The starting design is an antibody Fv modelled against a thioredoxin family protein from Anabaena. VH supplies most of the interface, reaching across helices, strands and loops of the target, while VL leans on one of those helices.

Target: MQAHQAKYPQIVNAEELQELISRSDLLLLVVFFSPVCGPSHLIESVLADVSVKMQSKVKIVKIDSEAYSNLASHYQVHPLPTLLVFQDGKLIGKIEEEESKKLMSSANLIQRLQPFMKNHSVAD

Starting design: VH: EVQLVESGGGLVQPGGSLRLSCAASGFTISYYQMSWVRQAPGKGLEWVSLITVFGLTGYADSVKGRFIISRDNSKNTLYLQMNSLRAEDTAVYYCARILRLLRFDVWGQGTTVTVSS VL: DIQLTQSPSFLSASVGDRVTITCRASQGVGSFLAWYQQKPGKAPKLLIYGATTLHSGVPSRFSGSGSGTEFKLTISSLQPEDFATYYCQQSKSWSSFTFGQGTRLEIK

The two are predicted to dock like this:
């Protein structure tokens, strides 16, 4: 089997993030991470895998919580990583690693995303 | 029911200040981008300011440096602090909610600001 | 700064007429254009966004078309309640919005 090139989620600045929130017609996952937090490499491979598997439904980006500590504090994104979920230009949910086993696999993350994909109208 | 209700308008002299409020009900304002739009008497719509979900702000050039948009999430309320007011700031001020593609999907009924000596 | 010019500025038409209002942008705005209706003494109401998408609850006689620099709002069969001023709005950037100058539609 030929190895697939991983497509790691892009790290964005606040301006790039706002453009995505304003424009994306996909479910947008915004992952707060810390480059000084050792375990973040494990979530990266999960995010890359989910990004490929769900590329027609989900867009995943990362934002450095150390560089944007005011944003992180505003949305109480402690613990790290924390994922904010956007759709139609609005924040619709948050996924936190308090249930750490569920965030360690692509299947767990995909399962936790299912409620955000139900009952949403594109028109509204 | 989703609603926006503006308040705090009134008569003020040039150079004065006013703070407008916009109380939201039926939704949580911190989950949305929010905006102020104004309309001078007999004139068209003019965008004034916005605040994003992450608290970034934007301003029209005509008000930059004089107006400050903010919100109080505990009160579910959007604010516009207007300083150094001028006659050309006379308008009805609307509060509006922004959705994807930067459309204003919910508007309040407006509050009137009159700047006159 | 992207200027939007609407034509005509004033329009008088009869109930049942087909009406078209044009919005021209000074630069391309892709599909990031919305249309609003405003009746006297009332707040604006969203009609169309993304150039062509009808907002929930808007009657199907309203339609939008165009892309880039030229956009049209069409009312296929004018009704008495369509007396209003109509505005286009561009949103190419999240931090810079402009409205057209408006088109006042009067019913004969």

Structures and binding changes alike are computed by a model, and none is measured. Numbering runs sequentially along each chain, and residues without a VH or VL label are the target's.

In CDR-H2, VH F54 lies in a hydrophobic patch formed by L17, I21, F32, L71, Y75 and F86. In CDR-H3, VH R100 and VH R103 form salt bridges with D88. VH Q33 hydrogen-bonds to Q18, and VL gathers around E15, Q18, E19 and R23.

The first mutant combines F to M at position 54 of VH with F to Q at position 32 of VL, and predicted affinity is about unchanged. The methionine keeps L17, I21 and L71 but loses the aromatic members of the patch. The glutamine, in CDR-L1, still lies against R23 and adds a hydrogen bond to it. A loss and a gain may cancel, but neither is tested alone, and the starting design stays.

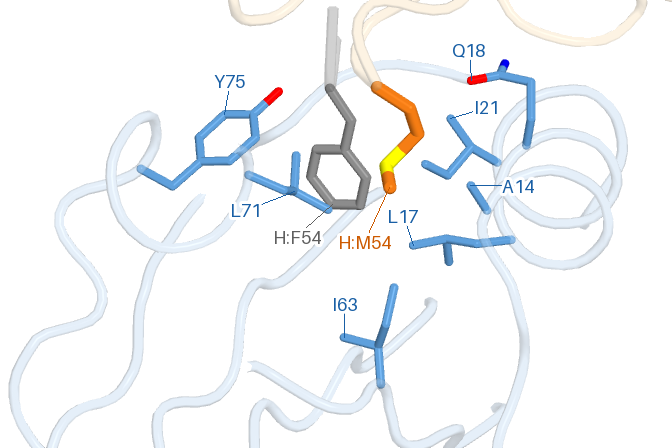
VH F to M at position 54 near L17, I21, L71 and Y75, with the old side chain gray, the new one orange and target residues blue. These views use one predicted model apiece and draw its polar contacts as dashes; the text goes by what most predictions agree on, which may be fewer bonds.

With R to Y at position 100 of VH, predicted affinity is far lower. The arginine rests against R23, S24 and D25 and holds D88 through both a backbone hydrogen bond and a salt bridge. The mutant cannot be placed on the target with confidence. Tyrosine is neutral and more rigid, so it probably cannot replace a long cation beside these acidic loops.

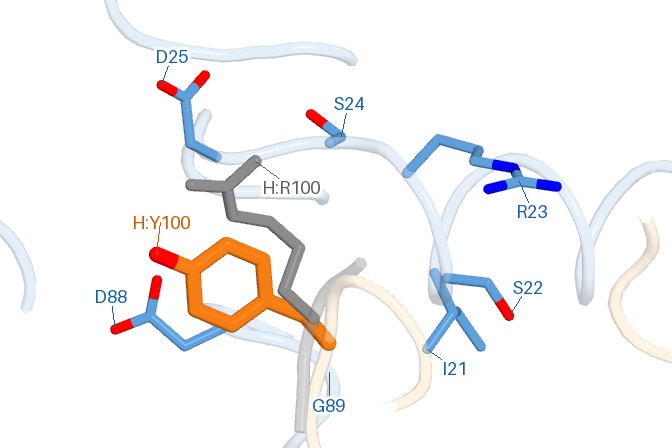
VH R to Y at position 100, with R23, S24, D25 and D88.

The mutant with S to T at position 96 of VL is predicted to bind better and becomes the best design so far. Neither residue has a steady hold on the target. Elsewhere, VH R100 gains a hydrogen bond to the R23 backbone, while VL W94 loses its hydrogen bond to E15 and its contact with E19. The effect seems indirect, perhaps because branched threonine adjusts the shape of CDR-L3.

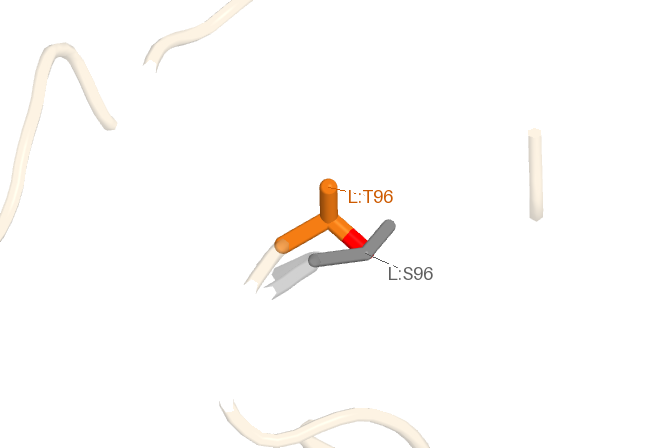
VL S to T at position 96, with no target residue close enough to show.

Predicted affinity increases with L to N at position 102 of VH, and this substitution is also kept. Leucine merely rests against S22, whereas asparagine hydrogen-bonds to it, so an amide may be the better partner for this small polar residue. VL W94 regains E19, though the VL S91 backbone loses its bond to R23.

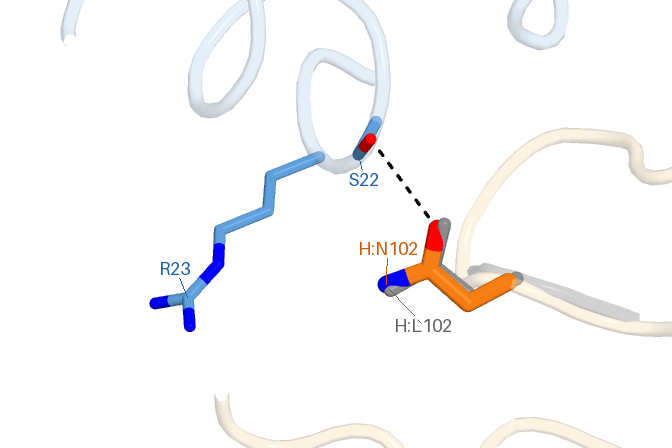
VH L to N at position 102, beside S22 and R23.

Changing Q to F at position 33 of VH has a negative predicted effect. This CDR-H1 glutamine hydrogen-bonds to Q18, while the ring can only press against Q18 and I21. VH T52 and VH L56 pick up contacts with Q18, but these apparently do not make up for the lost amide pairing. Glutamine stays.

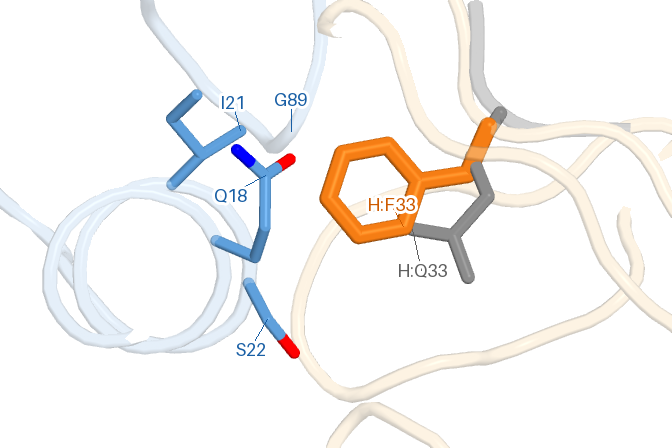
VH Q to F at position 33, with Q18 and I21.

A double mutant, T to S at position 52 of VH and W to F at position 94 of VL, comes out far behind in the prediction. Serine touches Q18 as threonine does. Phenylalanine keeps Q18 but loses the tryptophan's reach to E15 and E19, and VH R100 lets go of the R23 backbone. The smaller ring is a plausible cause, although the two substitutions cannot be separated.

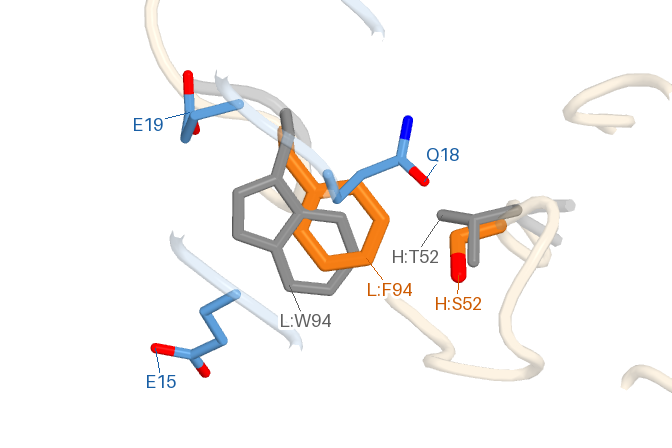
VL W to F at position 94 and VH T to S at position 52, with E15, Q18 and E19.

For S to H at position 56 of VL, predicted affinity decreases sharply. Neither side chain at this CDR-L2 position makes steady contact with the target here, so the contacts do not explain the drop. Serine remains.

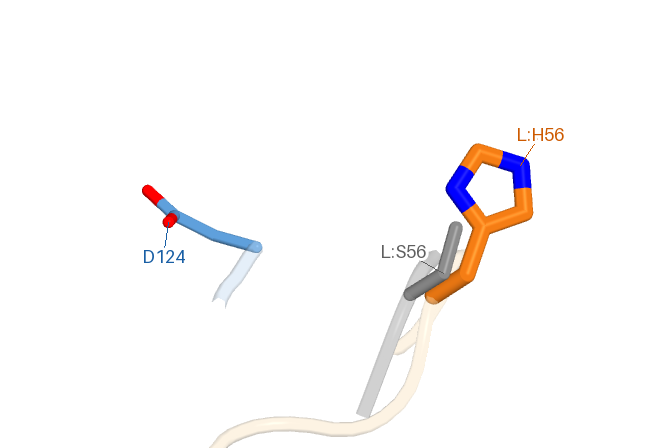
VL S to H at position 56, near D124.

Pairing F to I at position 54 of VH with F to S at position 97 of VL gives higher predicted affinity, and both are carried forward. Isoleucine keeps L17, L71 and Y75, trading I21, L84 and F86 for A14 and Q18. VH V53 moves from Y75 to I21, and VH T52 and VH L56 gain contacts with Q18. The bond from VH N102 to S22 disappears, as does the contact of VL W94 with E19. VL position 97 has no steady target contact in either form. The patch seems to accept a compact aliphatic side chain, but the credit belongs to the pair.

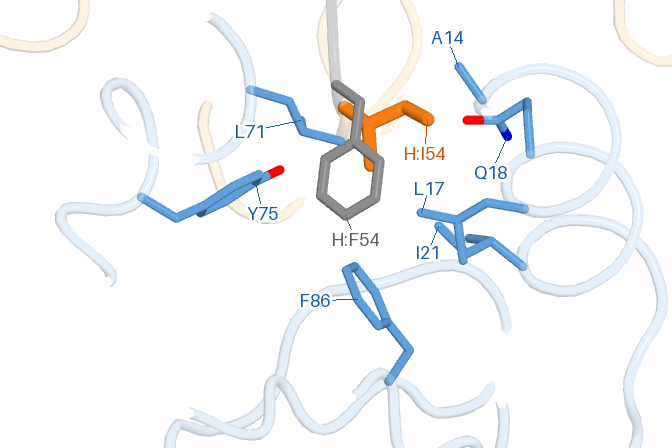
VH F to I at position 54, among A14, L17, Q18, L71 and Y75.

With L to T at position 56 of VH, the design is predicted to bind worse. Leucine lies against Q18, and the shorter threonine has no lasting contact. Its neighbours loosen too, VH V53 leaving I21 and VH I54 leaving Y75, although VL W94 recovers E19. Leucine may help seat the whole CDR-H2 tip.

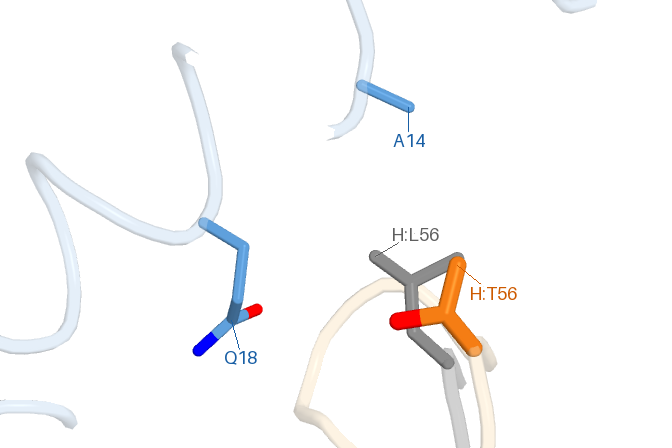
VH L to T at position 56, with A14 and Q18.

Predicted affinity is much lower for Y to W at position 32 of VH together with S to W at position 93 of VL. The tyrosine packs against K90 and the serine only grazes R23. With both tryptophans, the model finds no reliable binding arrangement. Crowding is a reasonable guess, but either site could be responsible.

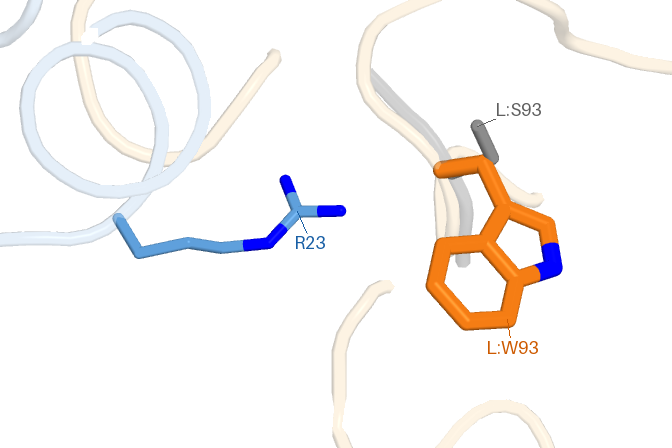
VL S to W at position 93 near R23, with the mutant laid onto the earlier design's pose.

The substitution T to A at position 52 of VH comes out ahead in the prediction and joins the best design so far. Alanine still touches Q18 but gives up threonine's hydrogen bond to it. VL W94 regains E19, while VH V53 loses I21 and VH L56 loses Q18. The hydroxyl appears dispensable, though the contacts do not clearly explain the gain.

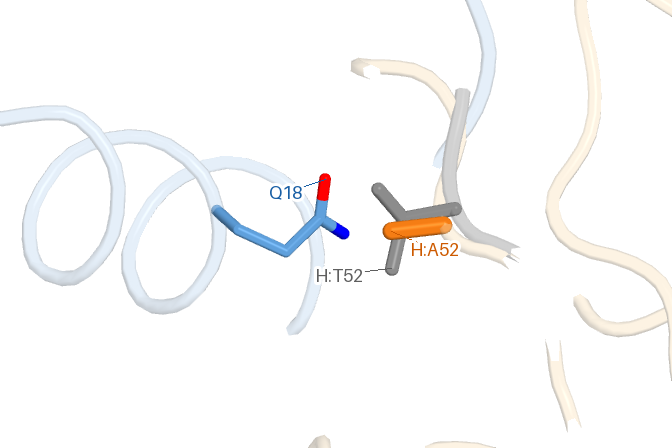
VH T to A at position 52, beside Q18.

The predicted effect of L to N at position 56 of VH is negative. Leucine now covers A14 and E15, which asparagine only brushes. Together with the threonine mutant, this suggests that the site favors a larger nonpolar side chain.

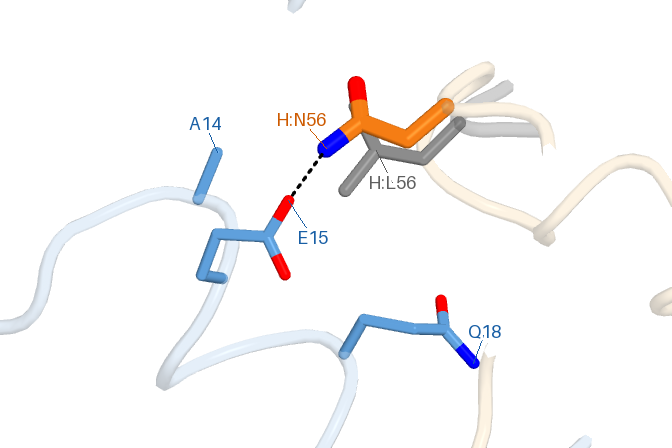
VH L to N at position 56, with A14, E15 and Q18.

Y to L at position 31 of VH leaves predicted affinity about level, and tyrosine stays. Both residues pack against L91 and share a backbone-to-backbone hydrogen bond with it. That bond needs no particular side chain, which may explain the tolerance.

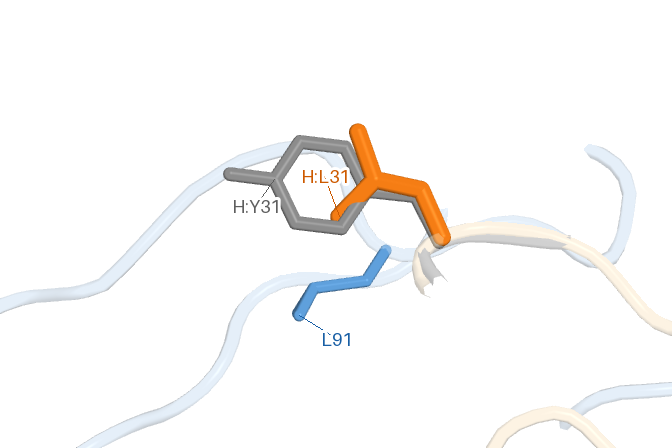
VH Y to L at position 31, against L91.

The mutant with S to K at position 56 of VL is predicted to bind about as well and is not adopted. Serine by now touches D124, the target's terminal residue, and lysine hydrogen-bonds to its backbone without forming a salt bridge. Since lysine is tolerated, size alone is unlikely to explain the histidine result.

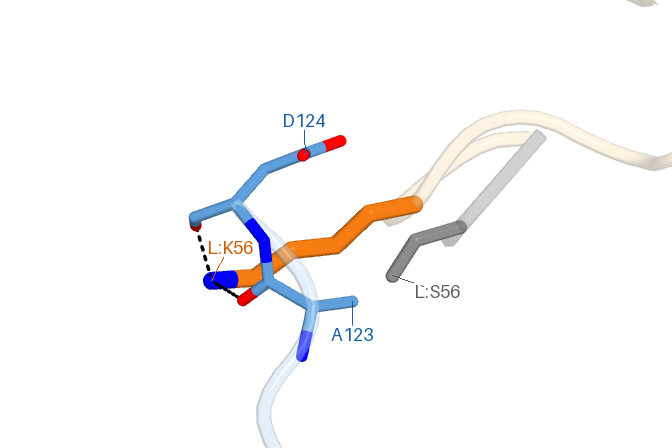
VL S to K at position 56, with A123 and D124.

Y to F at position 49 of VL makes little difference in the prediction, so tyrosine is retained. This framework residue only skims D124, and phenylalanine has no steady contact, so there is probably little to lose.

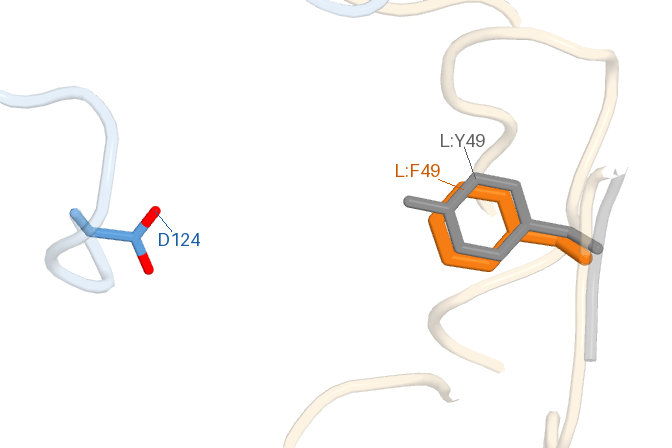
VL Y to F at position 49, near D124.

The best design overall carries T to A at position 52, F to I at position 54 and L to N at position 102 in VH, with S to T at position 96 and F to S at position 97 in VL. It is predicted to bind far better than the start, with a confidently modelled interface.

Final design: VH: EVQLVESGGGLVQPGGSLRLSCAASGFTISYYQMSWVRQAPGKGLEWVSLIAVIGLTGYADSVKGRFIISRDNSKNTLYLQMNSLRAEDTAVYYCARILRLNRFDVWGQGTTVTVSS VL: DIQLTQSPSFLSASVGDRVTITCRASQGVGSFLAWYQQKPGKAPKLLIYGATTLHSGVPSRFSGSGSGTEFKLTISSLQPEDFATYYCQQSKSWSTSTFGQGTRLEIK

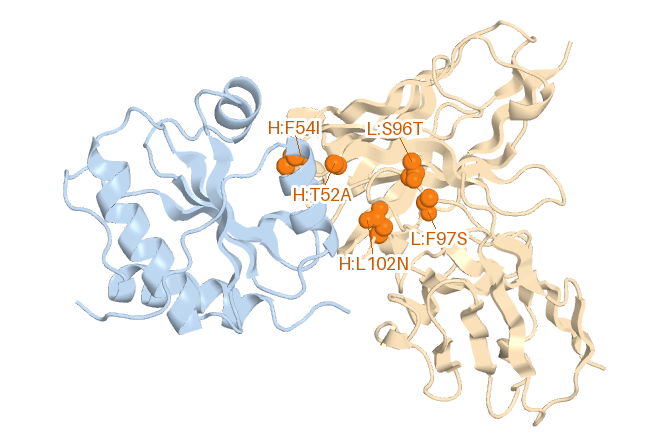
The final complex, with the target pale blue, the binder pale orange and side chains that differ from the start as orange spheres.

For this target, the predictions favor arginines at VH 100 and 103 facing D88, glutamine at VH 33 for Q18, and a hydrophobic CDR-H2 tip. That tip has alanine at VH 52, a nonpolar residue such as isoleucine at VH 54 against L17 and L71, and leucine at VH 56 over A14 and E15. Tryptophan at VL 94 spans E15, Q18 and E19, and backbone hydrogen bonds to S22, R23, Y75, D88 and L91 complete the interface. Asparagine at VH 102 and threonine at VL 96 are also favored, though neither holds the target steadily in the final model.

The predictions argue against tyrosine at VH 100, phenylalanine at VH 33, small polar residues at VH 56 and histidine at VL 56. They also disfavor two pairs: serine at VH 52 with phenylalanine at VL 94, and tryptophans at both VH 32 and VL 93.